# An antibody Fv against the copper chaperone PCu(A)C

The site considered here, on the copper chaperone PCu(A)C from Halieaceae, posed a problem of mixed chemistry. Its strands displayed methionines, histidines and aromatic rings among both acidic and basic side chains, with loops at the margins. A binder had to cover the nonpolar surface without leaving the neighbouring polar groups short of partners.

Target sequence: MFSRILTFAGAMMLAPALVAESSGVSIENAWVRALPPVQQTTAAYLTLRNSGDAPAKVVGATVAGAGKVEIHTSREVDGLVRMEQLTTLEVAPQGTYALAPGGTHLMLFELEAMPQPGETRALCIEFASVDNVCVEAEVRKGAPTQADHHHHH

Starting Fv: VH: EVQLVESGGGLVQPGRSLTLSCGASGFTFSDYDMHWVRQAPGKGLEWVSGIWYNGRYTGYADSVKGRFIISRDNAKNSLYLHMRSLTAEDTALYYCAKVAGKRPLLSDVIDYWGQGTLVTVSS VL: QSVLTQPPSVSAAPGQKVAISCSGSTSDFDDFGVSWYQQFPGTAPKLLLYDNNKRPSGIPDRFSGSKSGTSATLGITGLQTGDEAVYFCSTGFWPFPIILFGGGTKLTVL

Computed backbone of the complex, before any changes:
């Protein structure tokens, strides 16, 4: 049984945020990229926040509708940008770790169908020593910006 | 010097199969993503398929998905395009294309092209 | 089918300048770079610009690029008759091995 924390109206003053926490770890701004429907692979992005005093070690992830999820990063080696799979990653105590286009990201393989903008997918991050944290990730064609909430100018 | 040499094109009848090859030299082939791009006579460039440096993932254009298979053999420095169920719309010059891997890139960038191999699909 | 739209042709006299546009959908350009390729008749394409505005070694600075919103532009100044070619814009969906090409713009230098 894993904790999910939503901020509700009973807490004074603040609108609920789509943030899930477990043992001081939370997921922010999770989204899944919509690619052309013919493709059976895509990516997901998010920011991990660790409000705790110990490192948080990620050991896996799941996304509804994907048969397999892997953590990948890009590295420059001898002037080459290469994609490498990570088996783990750590979020420093009191730190954040961004999974963003061009950097570290989740690769979603074996899609049942390419998700479409306006849909959501349950996304969970698996940790070595704490409960999994899950959110609903929105499906988008591109990274959220301030303009993307209302259309570009 | 980077060289990409395509081969295997020719005249084929509709419904037949053909395999294209691209021999690579002058760079560490297994470090780079690769693509096939085609150009029908008098027309523009059309992306056909791409493959990761390690062969783990591939992409296909709608027009060829289910009929074409891209593959690579990194031990032989070779890229392949296996084409089935060919139609006249597949008539084109097929280029082998190397992705640039130096410096951070926002998208796949083709820094070297072969000279192409011609596939003509006609009765 | 192509999500990148280019004018089919442009023309100008030697010494003048031109701009070749490449229009995409909102999602084509937000996270991804635009490349430009030059193709002379009977030859393979050649990389001209990458990552919106960067020139490979050997490309003179009279070739320039920009991207703003859903549009990218190739600029060529000091036109020479040797610049007569077809110019293609391109983008992709890194890290996926997927590329889009524009329809191409034929430059005539009169």
């Amino acid at each position: 049984m894993f904790s999910r924390i939503l901020t509700f109206a009973g807490a004074m003053m603040l609108a609920p945020a789509l943030v899930a926490e477990s043992s001081g770890v939370s997921i922010e701004n999770a989204w899944v990229r919509a690619l052309p429907p013919v493709q059976q692979t895509t990516a997901a992005y998010l920011t991990l926040r660790n409000s705790g005093d110990a490192p948080a070690k990620v050991v896996g992830a799941t996304v509804a509708g994907a048969g397999k999820v892997e953590i990948h990063t890009s590295r420059e080696v001898d002037g080459l940008v290469r994609m490498e799979q990570l088996t783990t990653l750590e979020v420093a105590p009191q730190g954040t770790y961004a999974l963003a286009p061009g950097g570290t990201h989740l690769m979603l393989f074996e899609l049942e169908a390419m998700p479409q903008p306006g849909e959501t997918r349950a996304l969970c991050i698996e940790f070595a020593s704490v409960d999994n944290v899950c959110v609903e990730a929105e499906v988008r064609k591109g990274a959220p910006t301030q303009a993307d909430h209302h259309h570009h100018h | 010097e980077v060289q990409l040499v395509e081969s295997g094109g020719g005249l084929v009848q509709p419904g037949r199969s053909l395999t294209l090859s691209c021999g690579a030299s002058g760079f560490t082939f297994s470090d780079y993503d690769m693509h096939w791009v085609r150009q029908a006579p008098g027309k523009g460039l059309e992306w056909v398929s791409g493959i990761w440096y390690n062969g783990r993932y591939t992409g296909y254009a709608d027009s060829v998905k289910g009929r074409f298979i891209i593959s690579r053999d990194n031990a032989k420095n070779s890229l392949y395009l296996h084409m089935r169920s060919l139609t006249a719309e597949d008539t084109a010059l097929y280029y082998c294309a190397k992705v640039a891997g130096k410096r951070p890139l926002l998208s796949d960038v083709i820094d070297y092209w072969g000279q192409g191999t011609l596939v003509t699909v006609s009765s | 089918q192509s999500v990148l739209t280019q004018p089919p042709s442009v023309s100008a006299a030697p010494g003048q300048k031109v701009a070749i546009s490449c229009s995409g959908s909102t999602s084509d350009f937000d996270d991804f770079g635009v490349s430009w390729y030059q193709q002379f008749p009977g030859t393979a394409p050649k990389l001209l610009l990458y990552d919106n505005n960067k020139r490979p070694s050997g490309i003179p600075d009279r070739f320039s690029g920009s991207k703003s919103g859903t549009s990218a532009t190739l600029g060529i100044t000091g036109l020479q008759t040797g610049d007569e070619a077809v110019y293609f814009c391109s983008t992709g969906f890194w890290p996926f091995p997927i590329i889009l090409f524009g329809g191409g713009t034929k430059l005539t230098v009169l």

All structures and effects on binding are a model's predictions, presumably sensible but never measured. Numbering runs sequentially along each chain, and binder residues are labelled heavy or light. A script chose each candidate's mutations and applied them to the baseline, the best design up to that point. They were carried forward only when the candidate ranked better.

## CDR-H2, CDR-L3 and neighbouring loops

Candidate 1 combined heavy Y53->W, heavy Y57->I and light D30->E, and it ranked better than the starting design, becoming the baseline. Heavy Y53 had formed a hydrogen bond to the backbone of target M83, whereas the tryptophan lay against that residue. Heavy I57 kept the tyrosine's contact with target T41 and added target F109. Light position 30 made no consistent contact in either form. Improved nonpolar packing was a plausible explanation, although no mutation was tested alone.

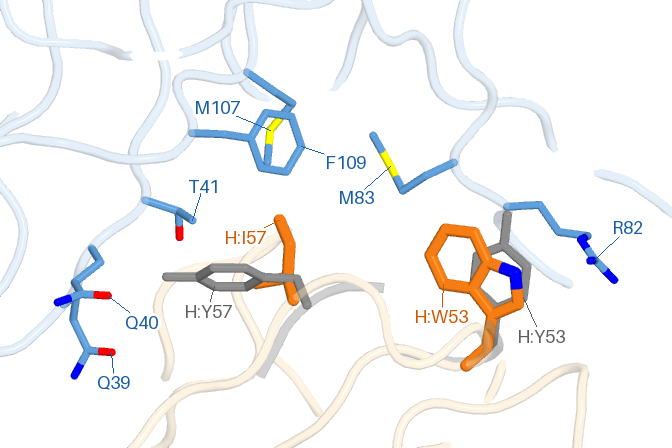
Heavy Y57->I and heavy Y53->W near target T41, M83 and F109, with old side chains in gray, new ones in orange and target residues in blue. The close-ups each come from a single predicted structure, whose polar contacts are dashed; the text follows the consensus of the predictions, so the two can differ.

Heavy G59->N, light F32->L and light F96->V made up candidate 2, which ranked better, and all three were retained. The glycine had only grazed target Q39, while the asparagine rested against it and formed a hydrogen bond, as neighbouring amides readily do. Light L32 largely gave up the phenylalanine's contact with target R33, and light V96 kept target L35 and T42 but released T41, A43 and M107. Elsewhere, heavy W52 gained target F109 and light D31 settled against target A143, while heavy R103 loosened from target V81. The gains may have outweighed the lost aromatic packing.

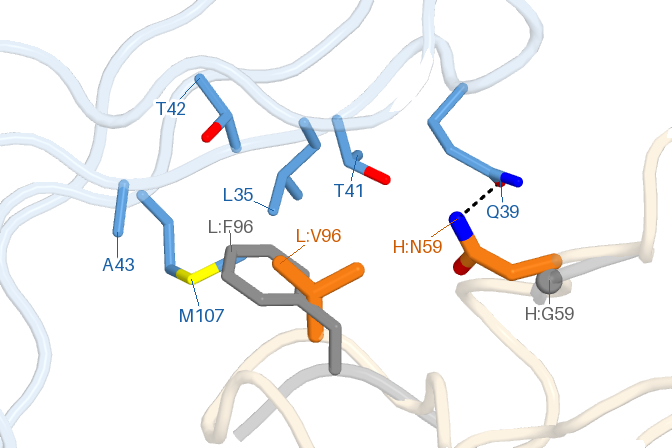
Light F96->V and heavy G59->N near target L35, Q39, T41, T42, A43 and M107.

With heavy N59->R, heavy K102->L and light S27->T, candidate 3 ranked far worse. Heavy R59 still hydrogen-bonded to target Q39 but no longer lay against it, and the other two positions remained marginal. The binder shifted, gaining light-chain contacts that included a salt bridge from light D28 to target K141. Meanwhile, heavy W52 left target H72 and M83, and heavy Y60 lost its backbone hydrogen bond to target Q39. The new peripheral contacts apparently did not compensate.

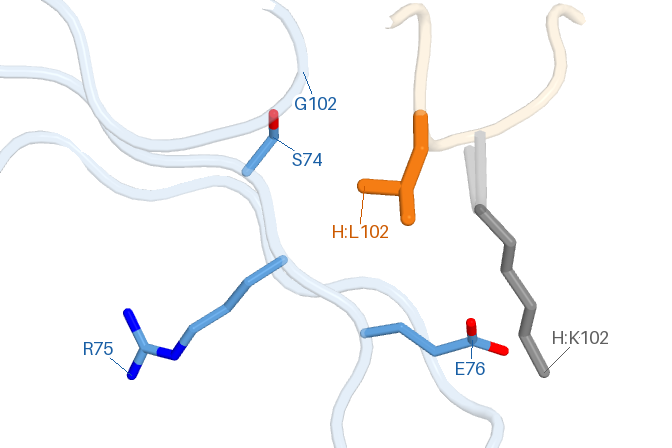
Heavy K102->L near target S74, R75 and E76, with the old binder superimposed on the new pose.

Candidate 4 carried heavy D31->G, heavy I57->Y and light W94->F and ranked worse. The glycine gave up a salt bridge to target R82 and most of the contact with target L80. Light W94 had spanned target S74, M83, G102 and H105, whereas the smaller ring only skimmed the surface. Heavy Y57 added a hydrogen bond to target T41, and other polar contacts appeared nearby, but these probably counted for less than the losses.

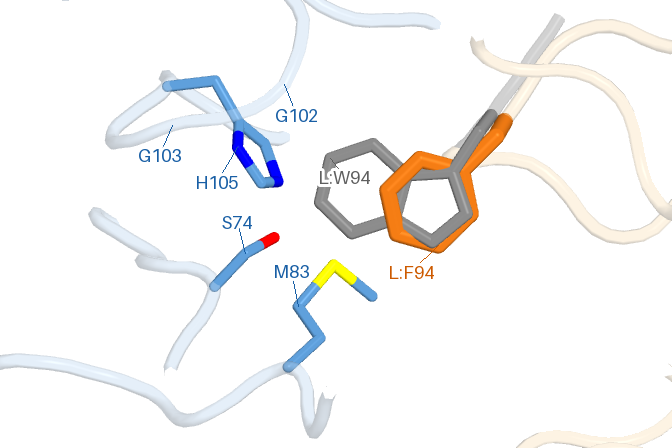
Light W94->F near target S74, M83, G102 and H105.

Heavy I57->Y, heavy N59->G and heavy K102->G together left candidate 5 ranking worse than the baseline. The tyrosine retained target F109 but not T41, and heavy G59 lacked the amide that had bonded to target Q39. Heavy D62 also withdrew from target V38. Since heavy position 102 made only glancing contacts before and after, the CDR-H2 changes seemed the likelier cause.

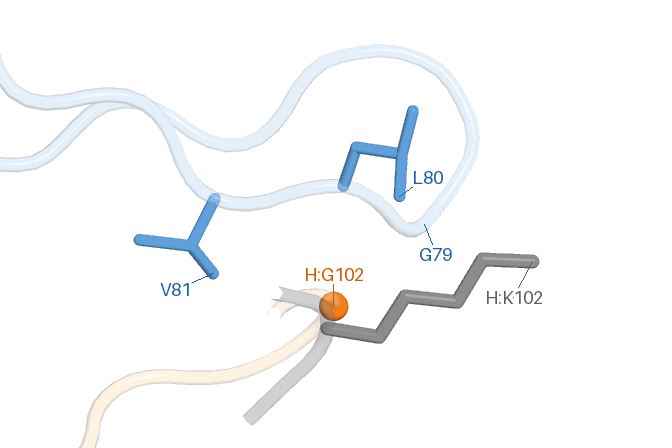
Heavy K102->G near target G79, L80 and V81.

Candidate 6, bearing heavy I57->Y, heavy G101->Q and light W94->F, ranked far worse. Heavy G101 had shared a backbone-to-backbone hydrogen bond with target V81, and the glutamine touched that residue without the bond. Light F94 kept only target M83 from the tryptophan's footprint. Heavy Y57 hydrogen-bonded to target T41 but lost F109. Both the broken backbone pairing and the reduced nonpolar coverage could have contributed.

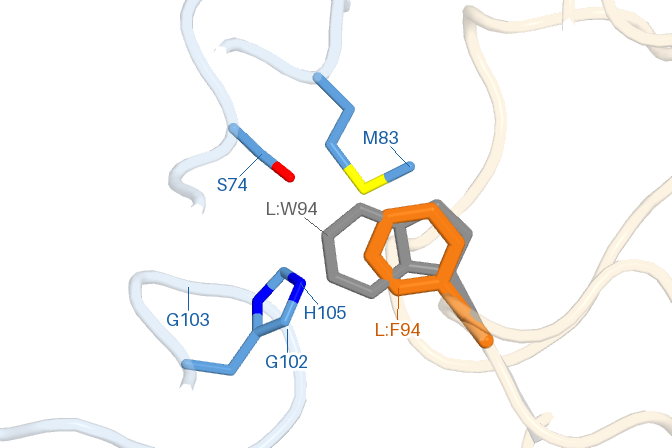
Light W94->F shown with target S74, M83, G102, G103 and H105.

## CDR-H3 and the light-chain rim

The mutations in candidate 7 were heavy R103->K, heavy L106->Y and light D28->E, and it ranked far worse. Heavy K103, like the arginine, only brushed target V81. The faint contacts of heavy L106 with target P101 and G102, and of light D28 with target K141, disappeared. These local changes hardly explained so large a drop. Indirect effects may have mattered, since packing was also lost between heavy W52 and target F109, light D31 and target A143, and light V96 and target T42.

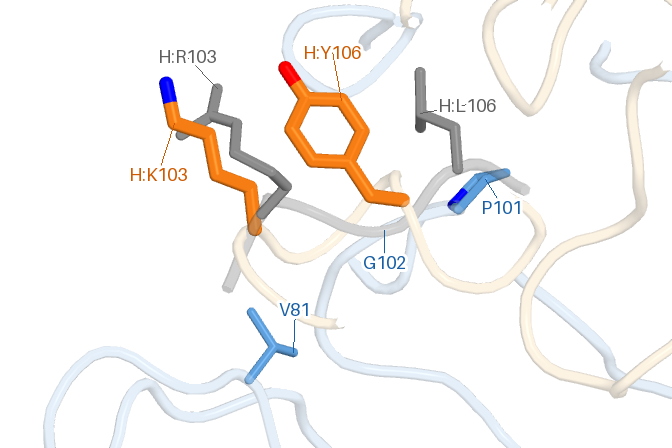
Heavy R103->K and heavy L106->Y near target V81, P101 and G102.

Light S27->Q, light E30->D and light I98->Y gave candidate 8, which ranked far worse. In the baseline, light I98 had rested against target Q39, light E30 had grazed target T145, and light S27 had no consistent partner. The candidate could not be placed reliably on the target, so its new contacts were unknown. Crowding by the larger tyrosine was one untested possibility.

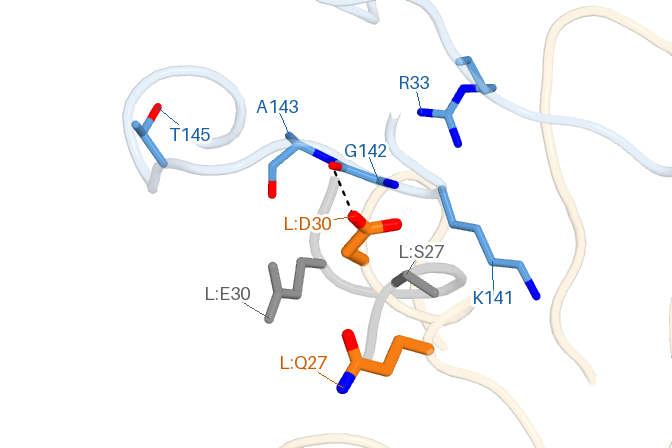
Light E30->D and light S27->Q with target R33, K141, A143 and T145.

## Aromatic side chains of the heavy chain

Candidate 9 carried heavy W52->Y alone and ranked far worse. The tryptophan had covered target H72, M83, M107 and F109, of which the tyrosine reached only M83. Heavy R56 also lost its contact with target F109. Here the effect belonged to a single mutation, and it suggested that this broad, largely nonpolar patch needed the area of an indole ring, with aromatic character alone being insufficient.

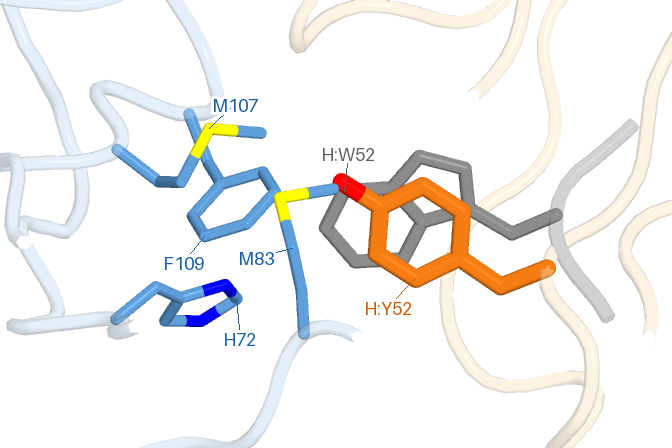
Heavy W52->Y near target H72, M83, M107 and F109.

With the single mutation heavy Y32->E, candidate 10 ranked about the same, and the baseline was left in place. The tyrosine had leaned on target L80, which the glutamate scarcely reached. This aromatic contact therefore appeared to contribute little to predicted binding.

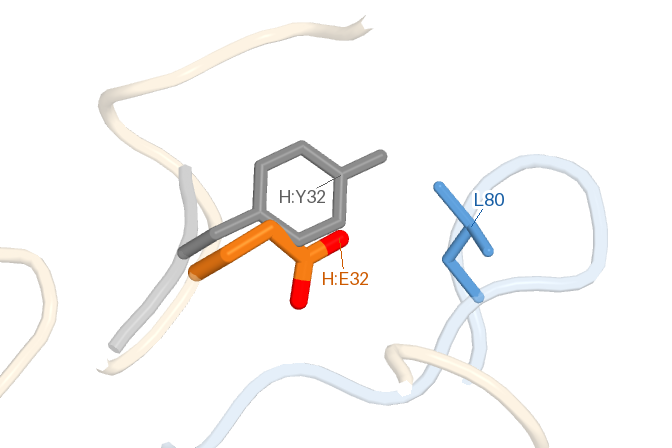
Heavy Y32->E beside target L80.

## CDR-H3 beside target L80 and V81

Candidate 11 combined heavy R56->G, heavy G101->I and heavy L106->S and ranked far worse. Removing the arginine relieved a close approach to the like-charged target K68, but also removed a salt bridge to target E70 and packing against target F109. Heavy I101 met target L80 without the backbone hydrogen bond to target V81, perhaps because a beta-branched side chain restricted the loop. Heavy S106 lost the leucine's slight contacts. The separate costs could not be resolved.

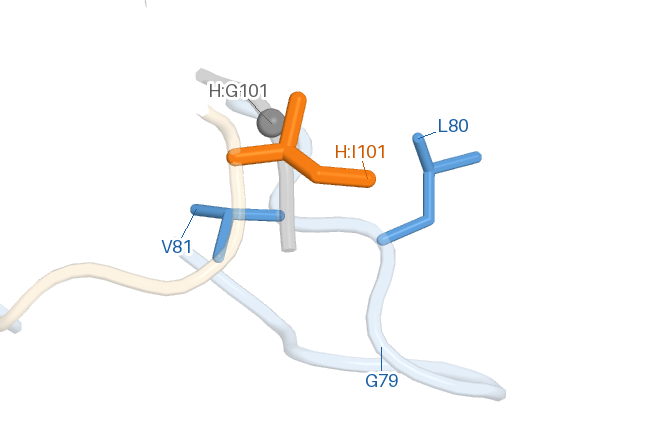
Heavy G101->I near target G79, L80 and V81.

Candidate 12 carried only heavy G101->L and ranked better, becoming the new baseline. The leucine lay against target L80 while preserving the glycine's backbone hydrogen bond to target V81. In addition, heavy R103 formed hydrogen bonds to the side chain and backbone of target S74, and heavy N59 bonded to target T41. Leucine seemed to add nonpolar contact without disturbing the backbone pairing. Glutamine and isoleucine had both lost that pairing, although each had been accompanied by other mutations.

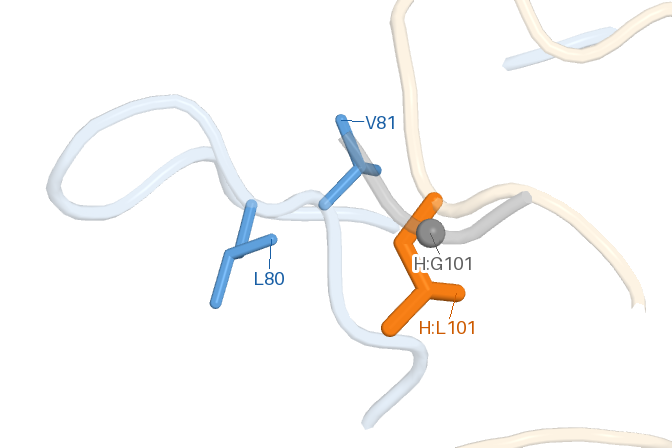
Heavy G101->L near target L80 and V81.

## The polar margins and the central patch

Heavy R56->Y, light T26->Y and light D31->Q were combined in candidate 13, which ranked far worse. The salt bridges from heavy R56 to target E70 and from light D31 to target R33 were both lost, as was the aspartate's hydrogen bond to the backbone of target A143. Light D28 took over the pairing with target R33, and light Y26 settled against target K141. These substitutes appeared inadequate, particularly as heavy I57 and heavy N59 also lost their contacts with target T41.

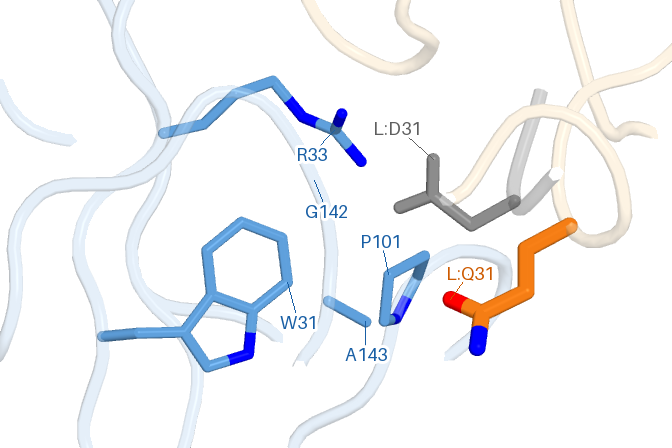
Light D31->Q near target R33, P101, G142 and A143.

Candidate 14, with heavy N59->Y, light L32->R and light V96->I, ranked worse. The tyrosine spread over target L35, Q39 and T41 and bonded to the backbone of the last, but gave up the hydrogen bond to target Q39. Light I96 kept the valine's partners. Light R32 placed a positive charge beside target R33, where the leucine had been neutral. Repulsion, the lost amide pairing or both may have offset the added packing.

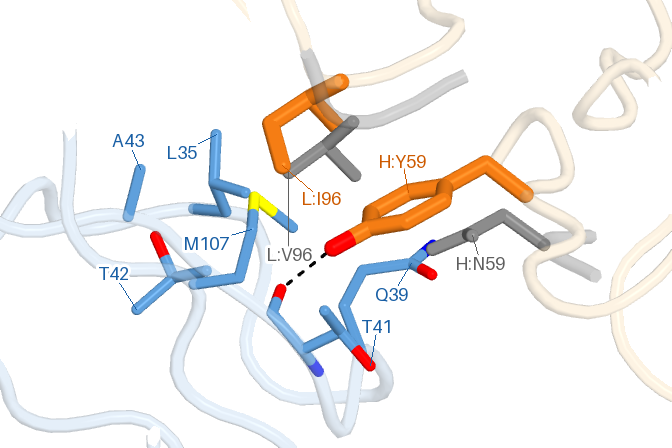
Heavy N59->Y and light V96->I near target L35, Q39, T41 and T42.

After heavy D31->G, light W94->F and light P95->L, candidate 15 ranked far worse. No dependable binding arrangement emerged, so only the former contacts could be assessed. Heavy D31 had paired with target R82, light P95 had fitted against target A43, M83, H105 and M107, and light W94 had covered the adjoining surface. Changing both CDR-L3 residues, including the conformationally restrictive proline, may have spoiled the fit to this patch.

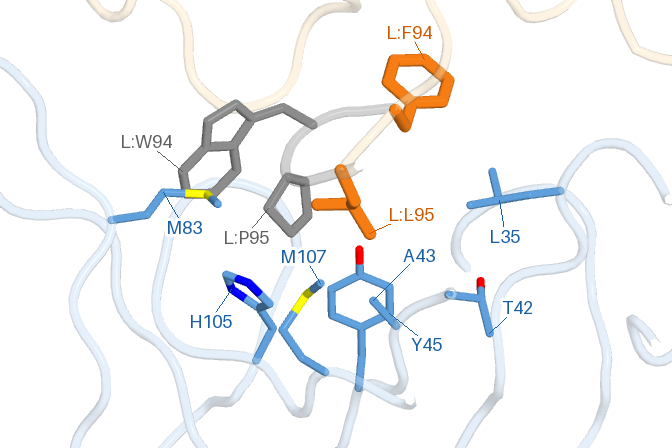
Light P95->L and light W94->F with target A43, M83, H105 and M107.

Candidate 16 contained heavy I57->Y, heavy N59->G and light P97->T, and it ranked worse. The tyrosine kept target T41 but lost F109, and the glycine gave up the hydrogen bonds to target Q39 and T41. Light position 97 had no consistent target contact in either form. The outcome resembled that of candidate 5, which shared both heavy mutations, and so pointed toward that pair without separating them.

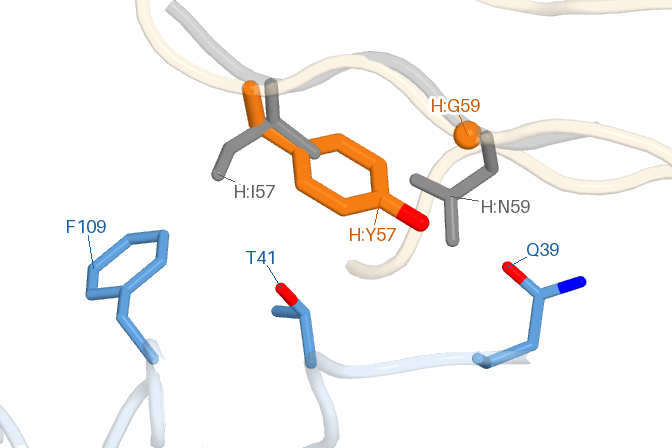
Heavy I57->Y and heavy N59->G near target Q39, T41 and F109.

Heavy K102->R, heavy R103->D and light P95->G produced candidate 17, which ranked far worse. Its position on the target was too uncertain to assign contacts. Heavy K102 had been marginal, but heavy R103 had bonded to target S74 and lain along target V81, a reach that a short, acidic side chain was unlikely to reproduce. Glycine also removed the ring of light P95 from the central patch and probably loosened the loop. Either change could have been costly.

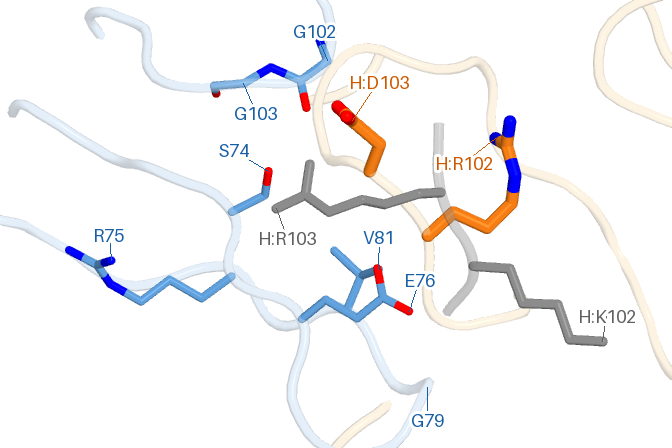
Heavy R103->D and heavy K102->R near target S74, E76 and V81, with the candidate superimposed on the earlier design's pose.

## The interface as a whole

Candidate 12 was the best design overall and ranked far better than the start, with a confidently predicted interface. It carried heavy Y53->W, Y57->I, G59->N and G101->L, together with light D30->E, F32->L and F96->V.

Final Fv: VH: EVQLVESGGGLVQPGRSLTLSCGASGFTFSDYDMHWVRQAPGKGLEWVSGIWWNGRITNYADSVKGRFIISRDNAKNSLYLHMRSLTAEDTALYYCAKVALKRPLLSDVIDYWGQGTLVTVSS VL: QSVLTQPPSVSAAPGQKVAISCSGSTSDFEDLGVSWYQQFPGTAPKLLLYDNNKRPSGIPDRFSGSKSGTSATLGITGLQTGDEAVYFCSTGFWPVPIILFGGGTKLTVL

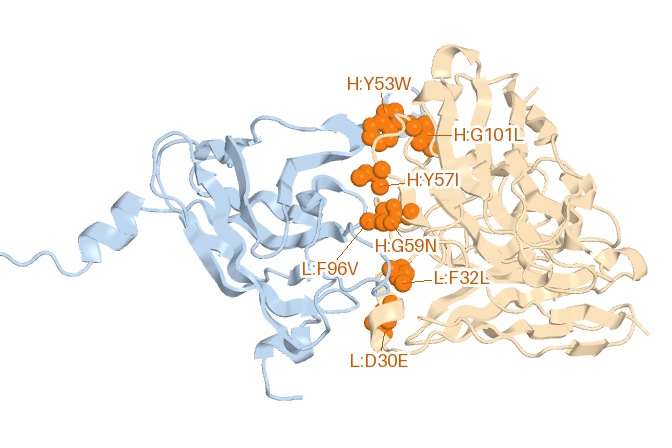
The whole final complex, with the target in pale blue, the binder in pale orange and side chains that differ from the start as orange spheres.

The predictions favored broad nonpolar coverage of target H72, M83, H105, M107 and F109. Tryptophan at heavy 52 had the most direct support. Light W94, light P95, heavy W53 and heavy I57 completed this surface, although they were tested only in combinations. Beside target L80 and V81, the predictions favored leucine at heavy 101, which added packing while keeping the backbone hydrogen bond.

Around this centre, the better-ranked designs matched the target's polar groups. They had an amide at heavy 59 for target Q39 and T41, aspartates at heavy 31 and light 31 for target R82 and R33, and arginines at heavy 56 and heavy 103 for target E70 and S74. Heavy 32 tolerated the loss of its ring. The predictions disfavored candidates that shrank the tryptophans at heavy 52 or light 94, replaced light P95, removed the salt bridges, broke the backbone pairing with target V81 or set a positive charge at light 32 beside target R33.